Researcher: How does a small protein grip an extended stretch of backbone beside a helix that mixes greasy and charged side chains? That is the problem posed by this site on a UDP-glycosyltransferase domain-containing protein from Malus.

Target: MEQSKGRRVILFPLPFQSPTNSMLELADVLHPKGFSITIIYTRFNSLNPSTLNPNFTHHSIPVDLSETEVTMKDANVILSCLNARCVEPFKECLARLLSDDFNSEHPVACLISDTYFHFTRSLAESFKLPRIMLETVCATTLVV

Starting 65-residue minibinder: GKFTHTITLEMKDGSLTVTFRTVLEAPLSELKKMSKKEAERFLEREIRKQYEQAAEKIIEFLESL

Predicted complex (target, then binder):
Amino acid sequence: MEQSKGRRVILFPLPFQSPTNSMLELADVLHPKGFSITIIYTRFNSLNPSTLNPNFTHHSIPVDLSETEVTMKDANVILSCLNARCVEPFKECLARLLSDDFNSEHPVACLISDTYFHFTRSLAESFKLPRIMLETVCATTLVV
Amino acid sequence: GKFTHTITLEMKDGSLTVTFRTVLEAPLSELKKMSKKEAERFLEREIRKQYEQAAEKIIEFLESL
């Protein structure tokens, strides 16, 4: 049996520029190592498809925040809203990607999600899907 | 310059949590001596090294399953 066929990694970035770019950099490193890459992202922070690696697949889930919600709320409230609103659409998307028909060509090896998407823990457990949480903190310390 | 890269692995309730934190420690005098283009290339290479290291840890984890 050939073990060389690429397995799929599902990436679910926080819908802001910096954490999204960080997860895309990781995807660009994983892909040449033999993985099939799937990005799930929200309509709130839509990716520009022309900037994505053409070999990646992507799925947009129907989660938005209104302009009023964004301008009237701080980051912690925005994150709480995203966590609440993403649960069901993400579950539906993930279930489809893990279905026998879809999963048979490129079995899903793991989910890589941003640490602030707390809800993904119980979902990954219920699907028996390995979950990797990604947190990137870049701090510059100037040394004299 | 110095990058500090920390990857933490935690198995909890059937899930692996991999956390990595990246800290760039660079002498201000060294950065000031670089042209803008040189500094940009330096940072890009160091950031790429971090993602390569993270990818290797992810692969090690998946192979251990």
């Amino acid at each position: 049996m050939e073990q060389s066929k690429g397995r799929r990694v599902i990436l679910f970035p926080l819908p802001f520029q910096s954490p999204t770019n960080s997860m895309l950099e990781l995807a660009d490193v994983l892909h040449p190592k033999g993985f099939s890459i799937t990005i799930i992202y929200t309509r709130f922070n839509s990716l520009n498809p022309s900037t994505l690696n053409p070999n990646f697949t992507h799925h947009s889930i129907p989660v938005d925040l209104s302009e009023t919600e964004v301008t009237m709320k701080d980051a912690n409230v925005i994150l709480s809203c995203l966590n609440a609103r993403c649960v069901e659409p993400f579950k539906e998307c993930l279930a489809r990607l893990l279905s026998d028909d879809f999963n048979s060509e490129h079995p899903v090896a793991c989910l890589i999600s941003d640490t602030y998407f707390h809800f993904t823990r119980s979902l990954a457990e219920s699907f028996k899907l390995p979950r990797i949480m990604l947190e990137t903190v870049c701090a510059t310390t100037l040394v004299v | 310059g110095k990058f500090t890269h920390t990857i933490t692995l935690e198995m909890k309730d059937g899930s692996l949590t991999v956390t990595f934190r990246t800290v760039l420690e660079a002498p201000l005098s060294e950065l000031k001596k670089m042209s803008k283009k040189e500094a940009e290339r330096f940072l890009e290479r160091e950031i790429r090294k971090q993602y390569e290291q993270a990818a290797e840890k992810i692969i090690e984890f998946l192979e251990s399953l």

Modeller: All structures and binding effects here are computed, not measured. Initially, the binder's second strand runs along target Arg131 to Thr141, while its second helix covers target Ser22 to Phe35. Each round mutates the parent, the best design so far.

Researcher: Is the effect of K12I with L62P positive, negative, or null?

Modeller: Strongly negative, by prediction. Binder Lys12 only grazes the target, but Leu62 rests against target Phe35, Ala109 and Cys110. The mutant has no reliable docked structure. Proline probably disrupts the second helix, though neither mutation is isolated.

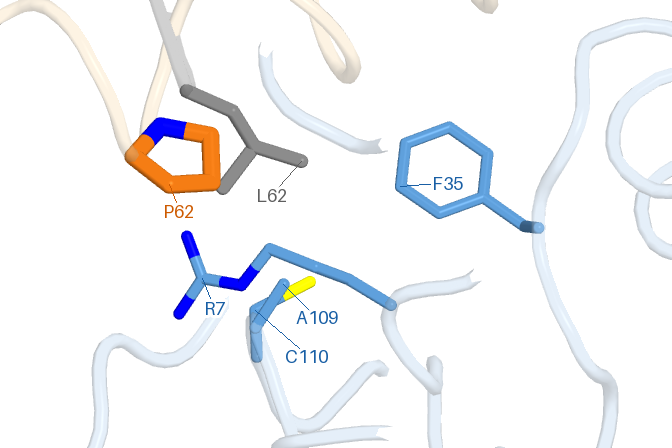
L62P near target Phe35, Ala109 and Cys110, with the old side chain gray, the new one orange and target residues blue. Dashes in these pictures mark polar contacts in a single prediction; only those that persist from model to model count as bonds in the text.

Researcher: Characterise the effect of T8S with Y51F.

Modeller: Favourable: predicted binding improves, and this becomes the parent. Binder position 8, in the first strand, has no stable contact either way. Phe51 gives up tyrosine's hydrogen bond to target Ser22 but still packs against Ser22, Glu25 and Leu26, so the hydroxyl seems dispensable. The pose shifts, and binder Arg48 gains a salt bridge to target Glu25.

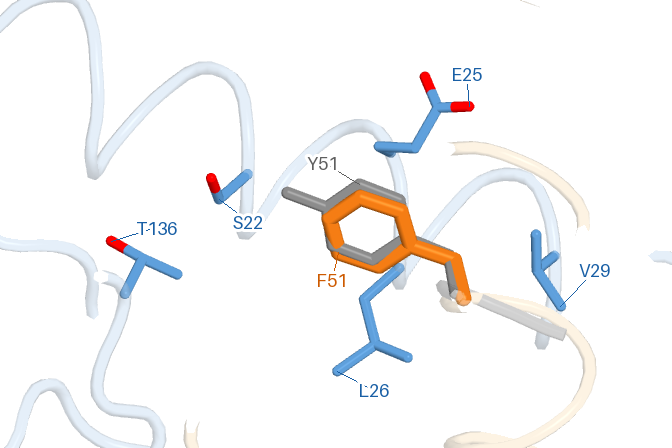
Y51F beside target Ser22, Glu25 and Leu26.

Researcher: Is binding lost with L62I?

Modeller: Yes, predicted binding declines. Isoleucine meets the same target residues, Phe35, Ala109 and Cys110, but the pose shifts. Branching next to the backbone may suit this helical position less well.

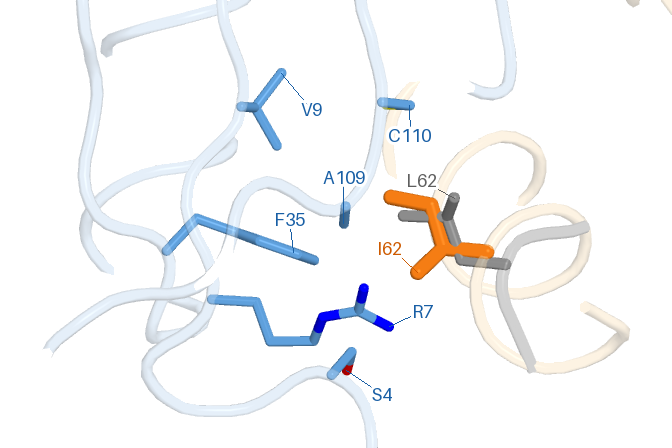
L62I near target Phe35, Ala109 and Cys110.

Researcher: How does F3I affect the thermodynamic favourability of binding?

Modeller: It is essentially unaffected in the model. Neither side chain at this first-strand position holds a target contact, and the parent stays.

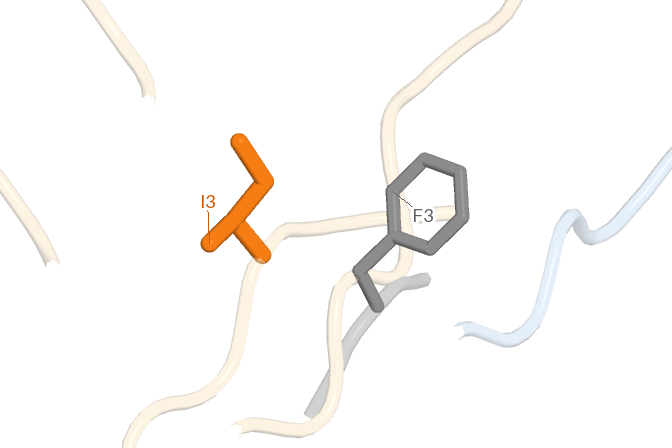
F3I, with the old binder overlaid on the new pose and no target residue close enough to draw.

Researcher: Is T22I with F51L positive, negative, or null?

Modeller: Negative for predicted affinity. Binder Thr22 only brushes target Cys138 and Ala139, whereas Ile22 bonds through its backbone to Glu135 and Val137, suggesting the strand slides. Leu51 loses phenylalanine's contact with target Ser22, and binder Arg48 loses its salt bridge. Either mutation could be responsible.

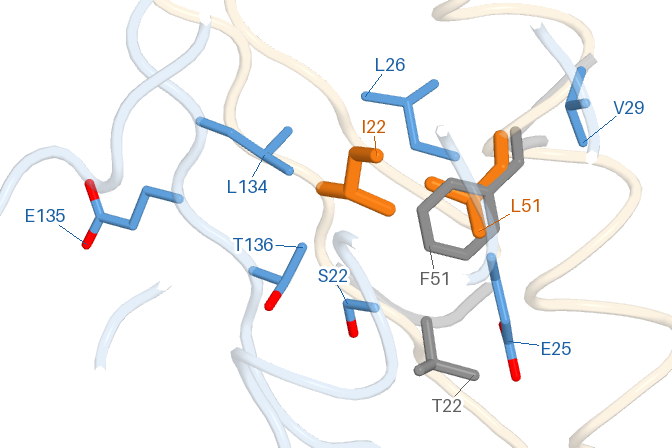
F51L and T22I near target Glu25, Leu26, Glu135 and Thr136.

Researcher: Characterise the effect of I58L.

Modeller: Very unfavourable: modelled binding suffers greatly. Both isomers touch target Leu26 and Ile132, yet along the same binder helix Arg48 loses target Glu25 and Val29, and Phe51 loses Ser22. Isoleucine's shape probably helps seat the helix.

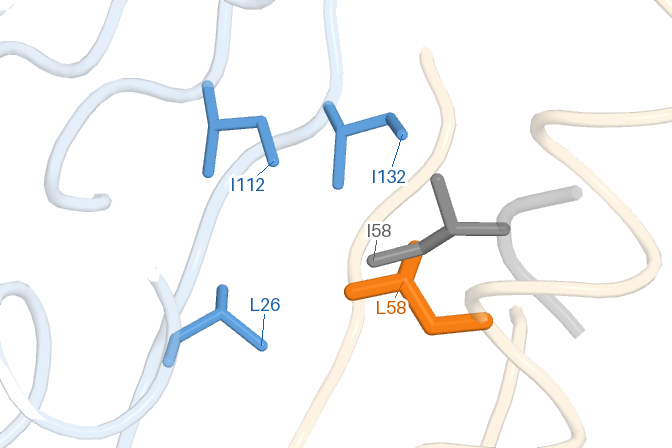
I58L near target Leu26, Ile112 and Ile132.

Researcher: Is binding lost with T19R and F42Y?

Modeller: No, a large gain is predicted, making this the parent. Binder Thr19 packs against target Glu135, which Arg19 merely skims, and helical position 42 has no lasting contact either way. Binder Leu16 also loses its backbone bond to target Arg131. These contacts don't explain the gain.

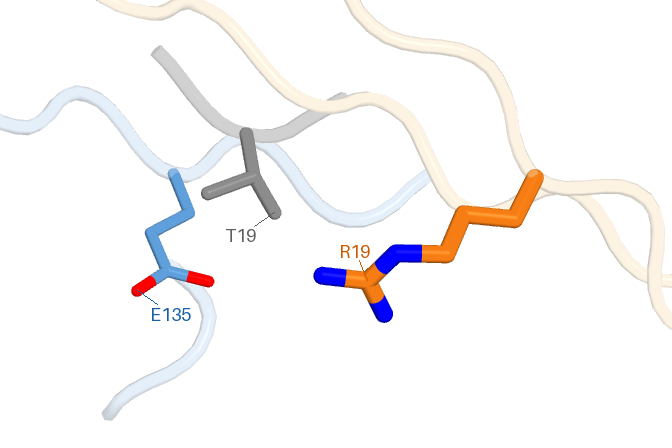
T19R near target Glu135, with the old binder overlaid on the new pose.

Researcher: How do L9Q and F51M affect the favourability of binding?

Modeller: It drops sharply in the prediction. In this parent, the binder's first strand lies along the target, with Leu9 against target Ile132 and Leu134. Polar Gln9 loses both, and Met51 loses target Ser22. The pose shifts, breaking backbone bonds from binder Lys2 and Thr4. Leu9 may anchor the strand, but the two mutations can't be separated.

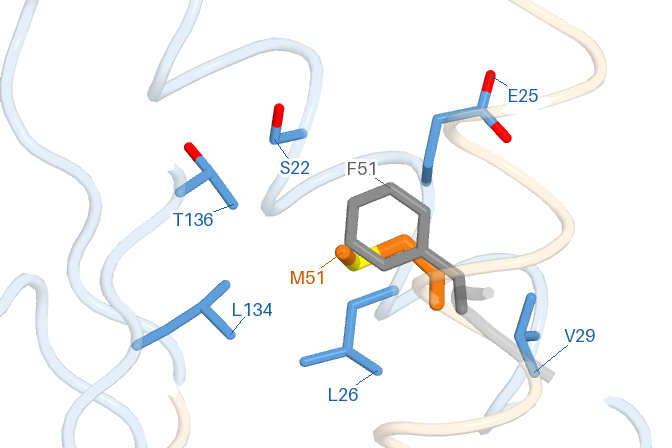
F51M near target Ser22, Glu25 and Leu26.

Researcher: Is L28F with L62M positive, negative, or null?

Modeller: Negative, as computed. Phe28, in the binder's first helix, keeps leucine's contact with target Thr140. Met62 retains target Phe35 and Cys110 but trades Ala109 for Val9. Its flexible chain may fit less snugly, though Phe28 could also contribute.

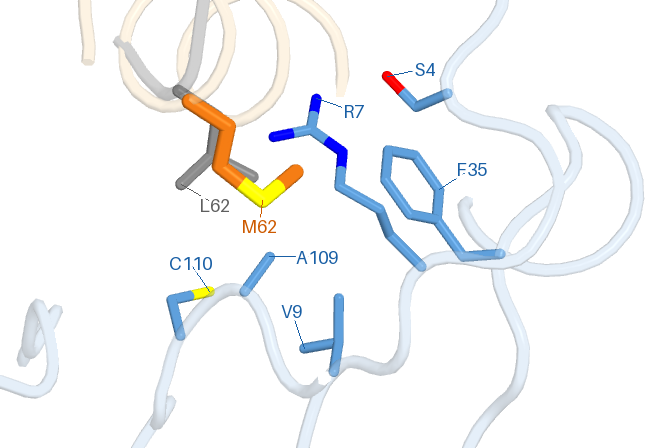
L62M near target Val9, Phe35, Ala109 and Cys110.

Researcher: Characterise the effect of T6V with L9W.

Modeller: Very unfavourable: predicted binding falls steeply. Binder position 6 loses its backbone bond to target Val137, and Trp9 loses leucine's packing against target Ile132 and Leu134. Again the pose shifts and the start of the first strand detaches. Tryptophan may be too bulky, suggesting that size matters here alongside greasiness.

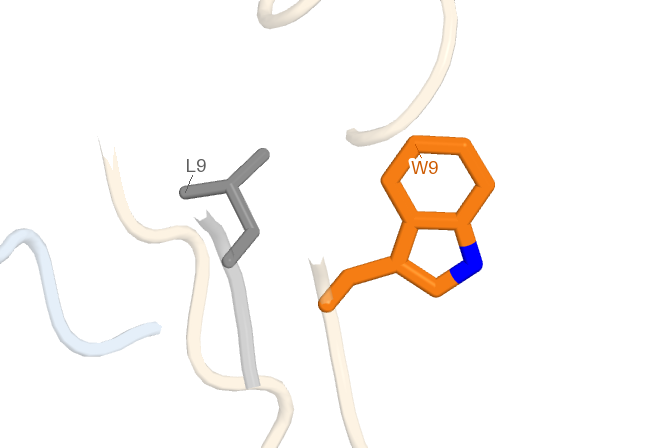
L9W, with the old binder overlaid on the new pose and no target residue close enough to draw.

Researcher: Is binding lost with F3H and A55W?

Modeller: Yes, predicted binding declines heavily. His3 drops phenylalanine's contact with target Cys138. Binder Ala55 fits against target Leu30 and Lys33, whereas Trp55 reaches Glu25, Leu26, Val29 and Leu134 in a different pose. The big ring plausibly can't fit where a methyl group does.

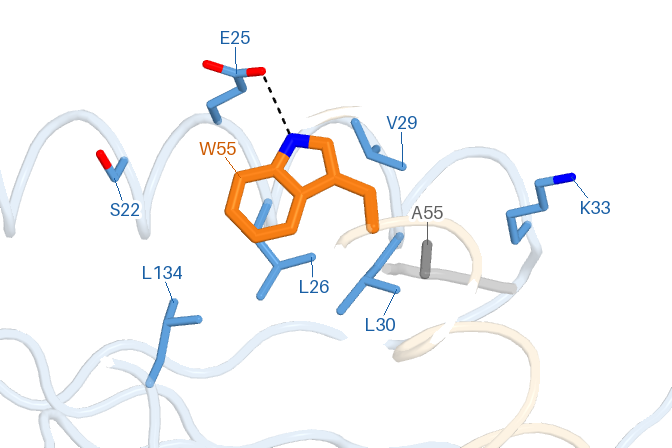
A55W among target Glu25, Leu26, Val29, Leu30, Lys33 and Leu134.

Researcher: How does E10R affect the favourability of binding?

Modeller: It goes far down in the model. Both residues bond to target Met133 through the backbone and pack against it, while binder Leu28 loses target Thr140. Positive charge near target Arg131 may be unwelcome, but the contacts don't establish that.

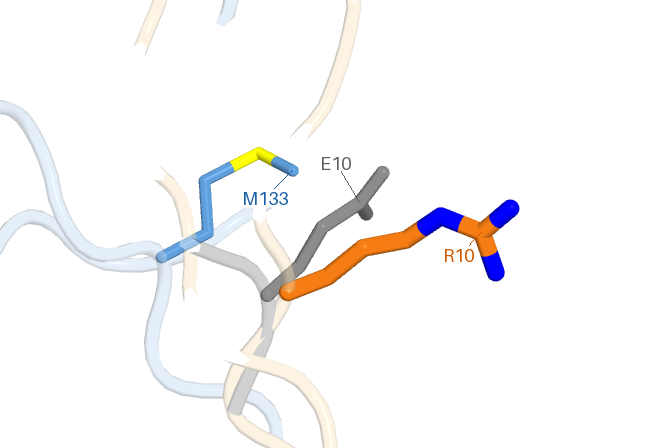
E10R beside target Met133.

Researcher: Is E52M positive, negative, or null?

Modeller: Strongly negative for predicted affinity. Methionine keeps glutamate's packing against target Val29 but cannot form its salt bridge to Lys33, and the binder docks differently. Either the lost charge or the new side chain's fit could be the cause.

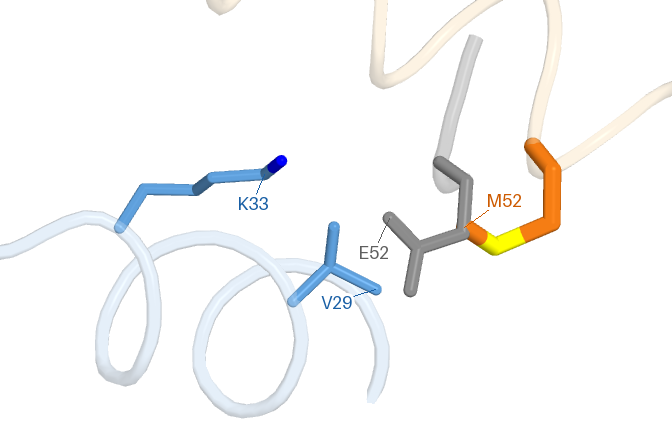
E52M near target Val29 and Lys33.

Researcher: Characterise the effect of D13Y.

Modeller: Favourable: modelled binding improves, and this becomes the parent. Binder Asp13 has no persistent contact, whereas Tyr13 lies against target Pro130, and aromatic rings often pack well on proline. Binder Glu10 also gains a salt bridge to target Arg131, although Lys12 loses one to target Glu125.

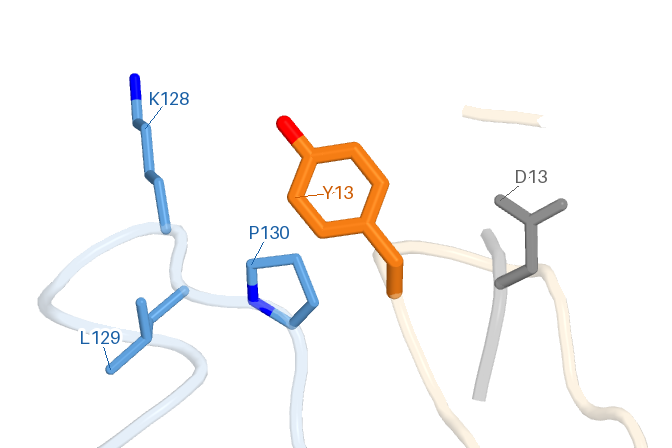
D13Y near target Lys128, Leu129 and Pro130.

Researcher: Is binding lost with R48H and E52A?

Modeller: No, it's predicted to be roughly preserved, and the parent stays. The salt bridges to target Glu25 and Lys33 both vanish, and the shorter side chains only brush Val29. Those bridges therefore look dispensable, at least together, so lost charge alone is a poor explanation for E52M.

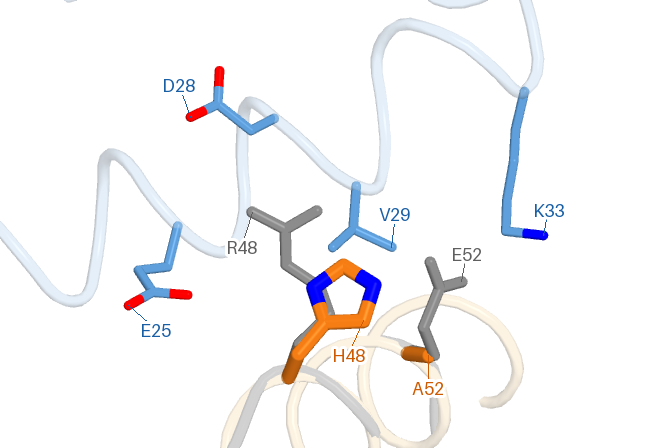
R48H and E52A near target Glu25, Val29 and Lys33.

Researcher: How do E10L and L65F affect the favourability of binding?

Modeller: It hardly moves in the prediction, so neither is kept. Leu10 exchanges the salt bridge to target Arg131 for packing on Met133, keeping the backbone bond. Phe65, at the binder's end, touches target Pro130 as leucine does. Position 10 apparently needn't be acidic.

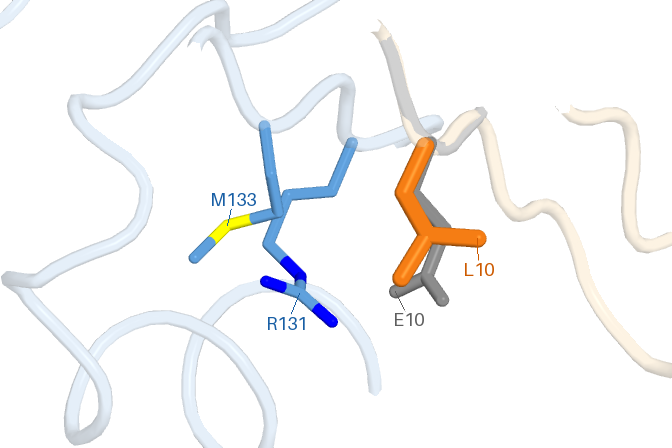
E10L beside target Arg131 and Met133.

Researcher: Is F51Q with A55I positive, negative, or null?

Modeller: Negative, by prediction. Gln51 loses the ring's contacts with target Ser22, Glu25, Leu26 and Thr136. Ile55 meets target Leu26 and Val29 instead of Leu30 and Lys33, while binder Arg48 and Glu52 lose Val29. A missing ring and added bulk could each unseat the helix.

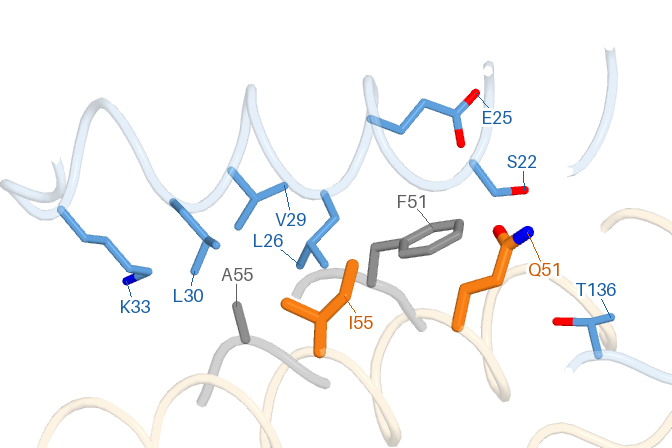
A55I and F51Q near target Ser22, Glu25, Leu26, Val29, Leu30 and Lys33.

Researcher: Which design is best overall?

Modeller: The one carrying T8S, D13Y, T19R, F42Y and Y51F, predicted to bind far better than the start, with a confidently modelled interface.

Final sequence: GKFTHTISLEMKYGSLTVRFRTVLEAPLSELKKMSKKEAERYLEREIRKQFEQAAEKIIEFLESL

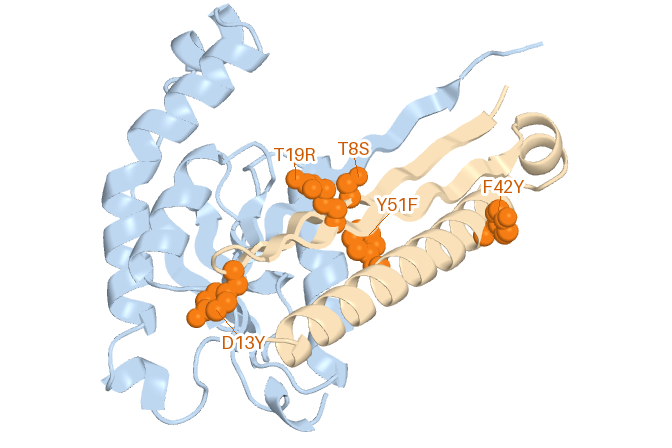
The final complex, with the target pale blue, the binder pale orange and side chains that differ from the start as orange spheres.

Researcher: What does this target want from a binder?

Modeller: The predictions favour a strand making backbone bonds along target Arg131 to Val143, with a medium-sized hydrophobe, binder Leu9, on target Ile132 and Leu134. An aromatic Tyr13 adds packing on target Pro130.

On the binder helix, they favour Phe51 over target Ser22, Glu25 and Leu26, small Ala55 against Leu30, Ile58 between Leu26 and Ile132, and Leu62 beside Phe35. Shape appears to matter more than the salt bridges, since even swapping leucine and isoleucine at 58 or 62 costs predicted affinity.

They argue against arginine at binder position 10 and methionine at 52. From paired mutations, and so less certainly, they also disfavour proline at 62, bulk at 55, a polar or oversized residue at 9, and removing the ring at 51.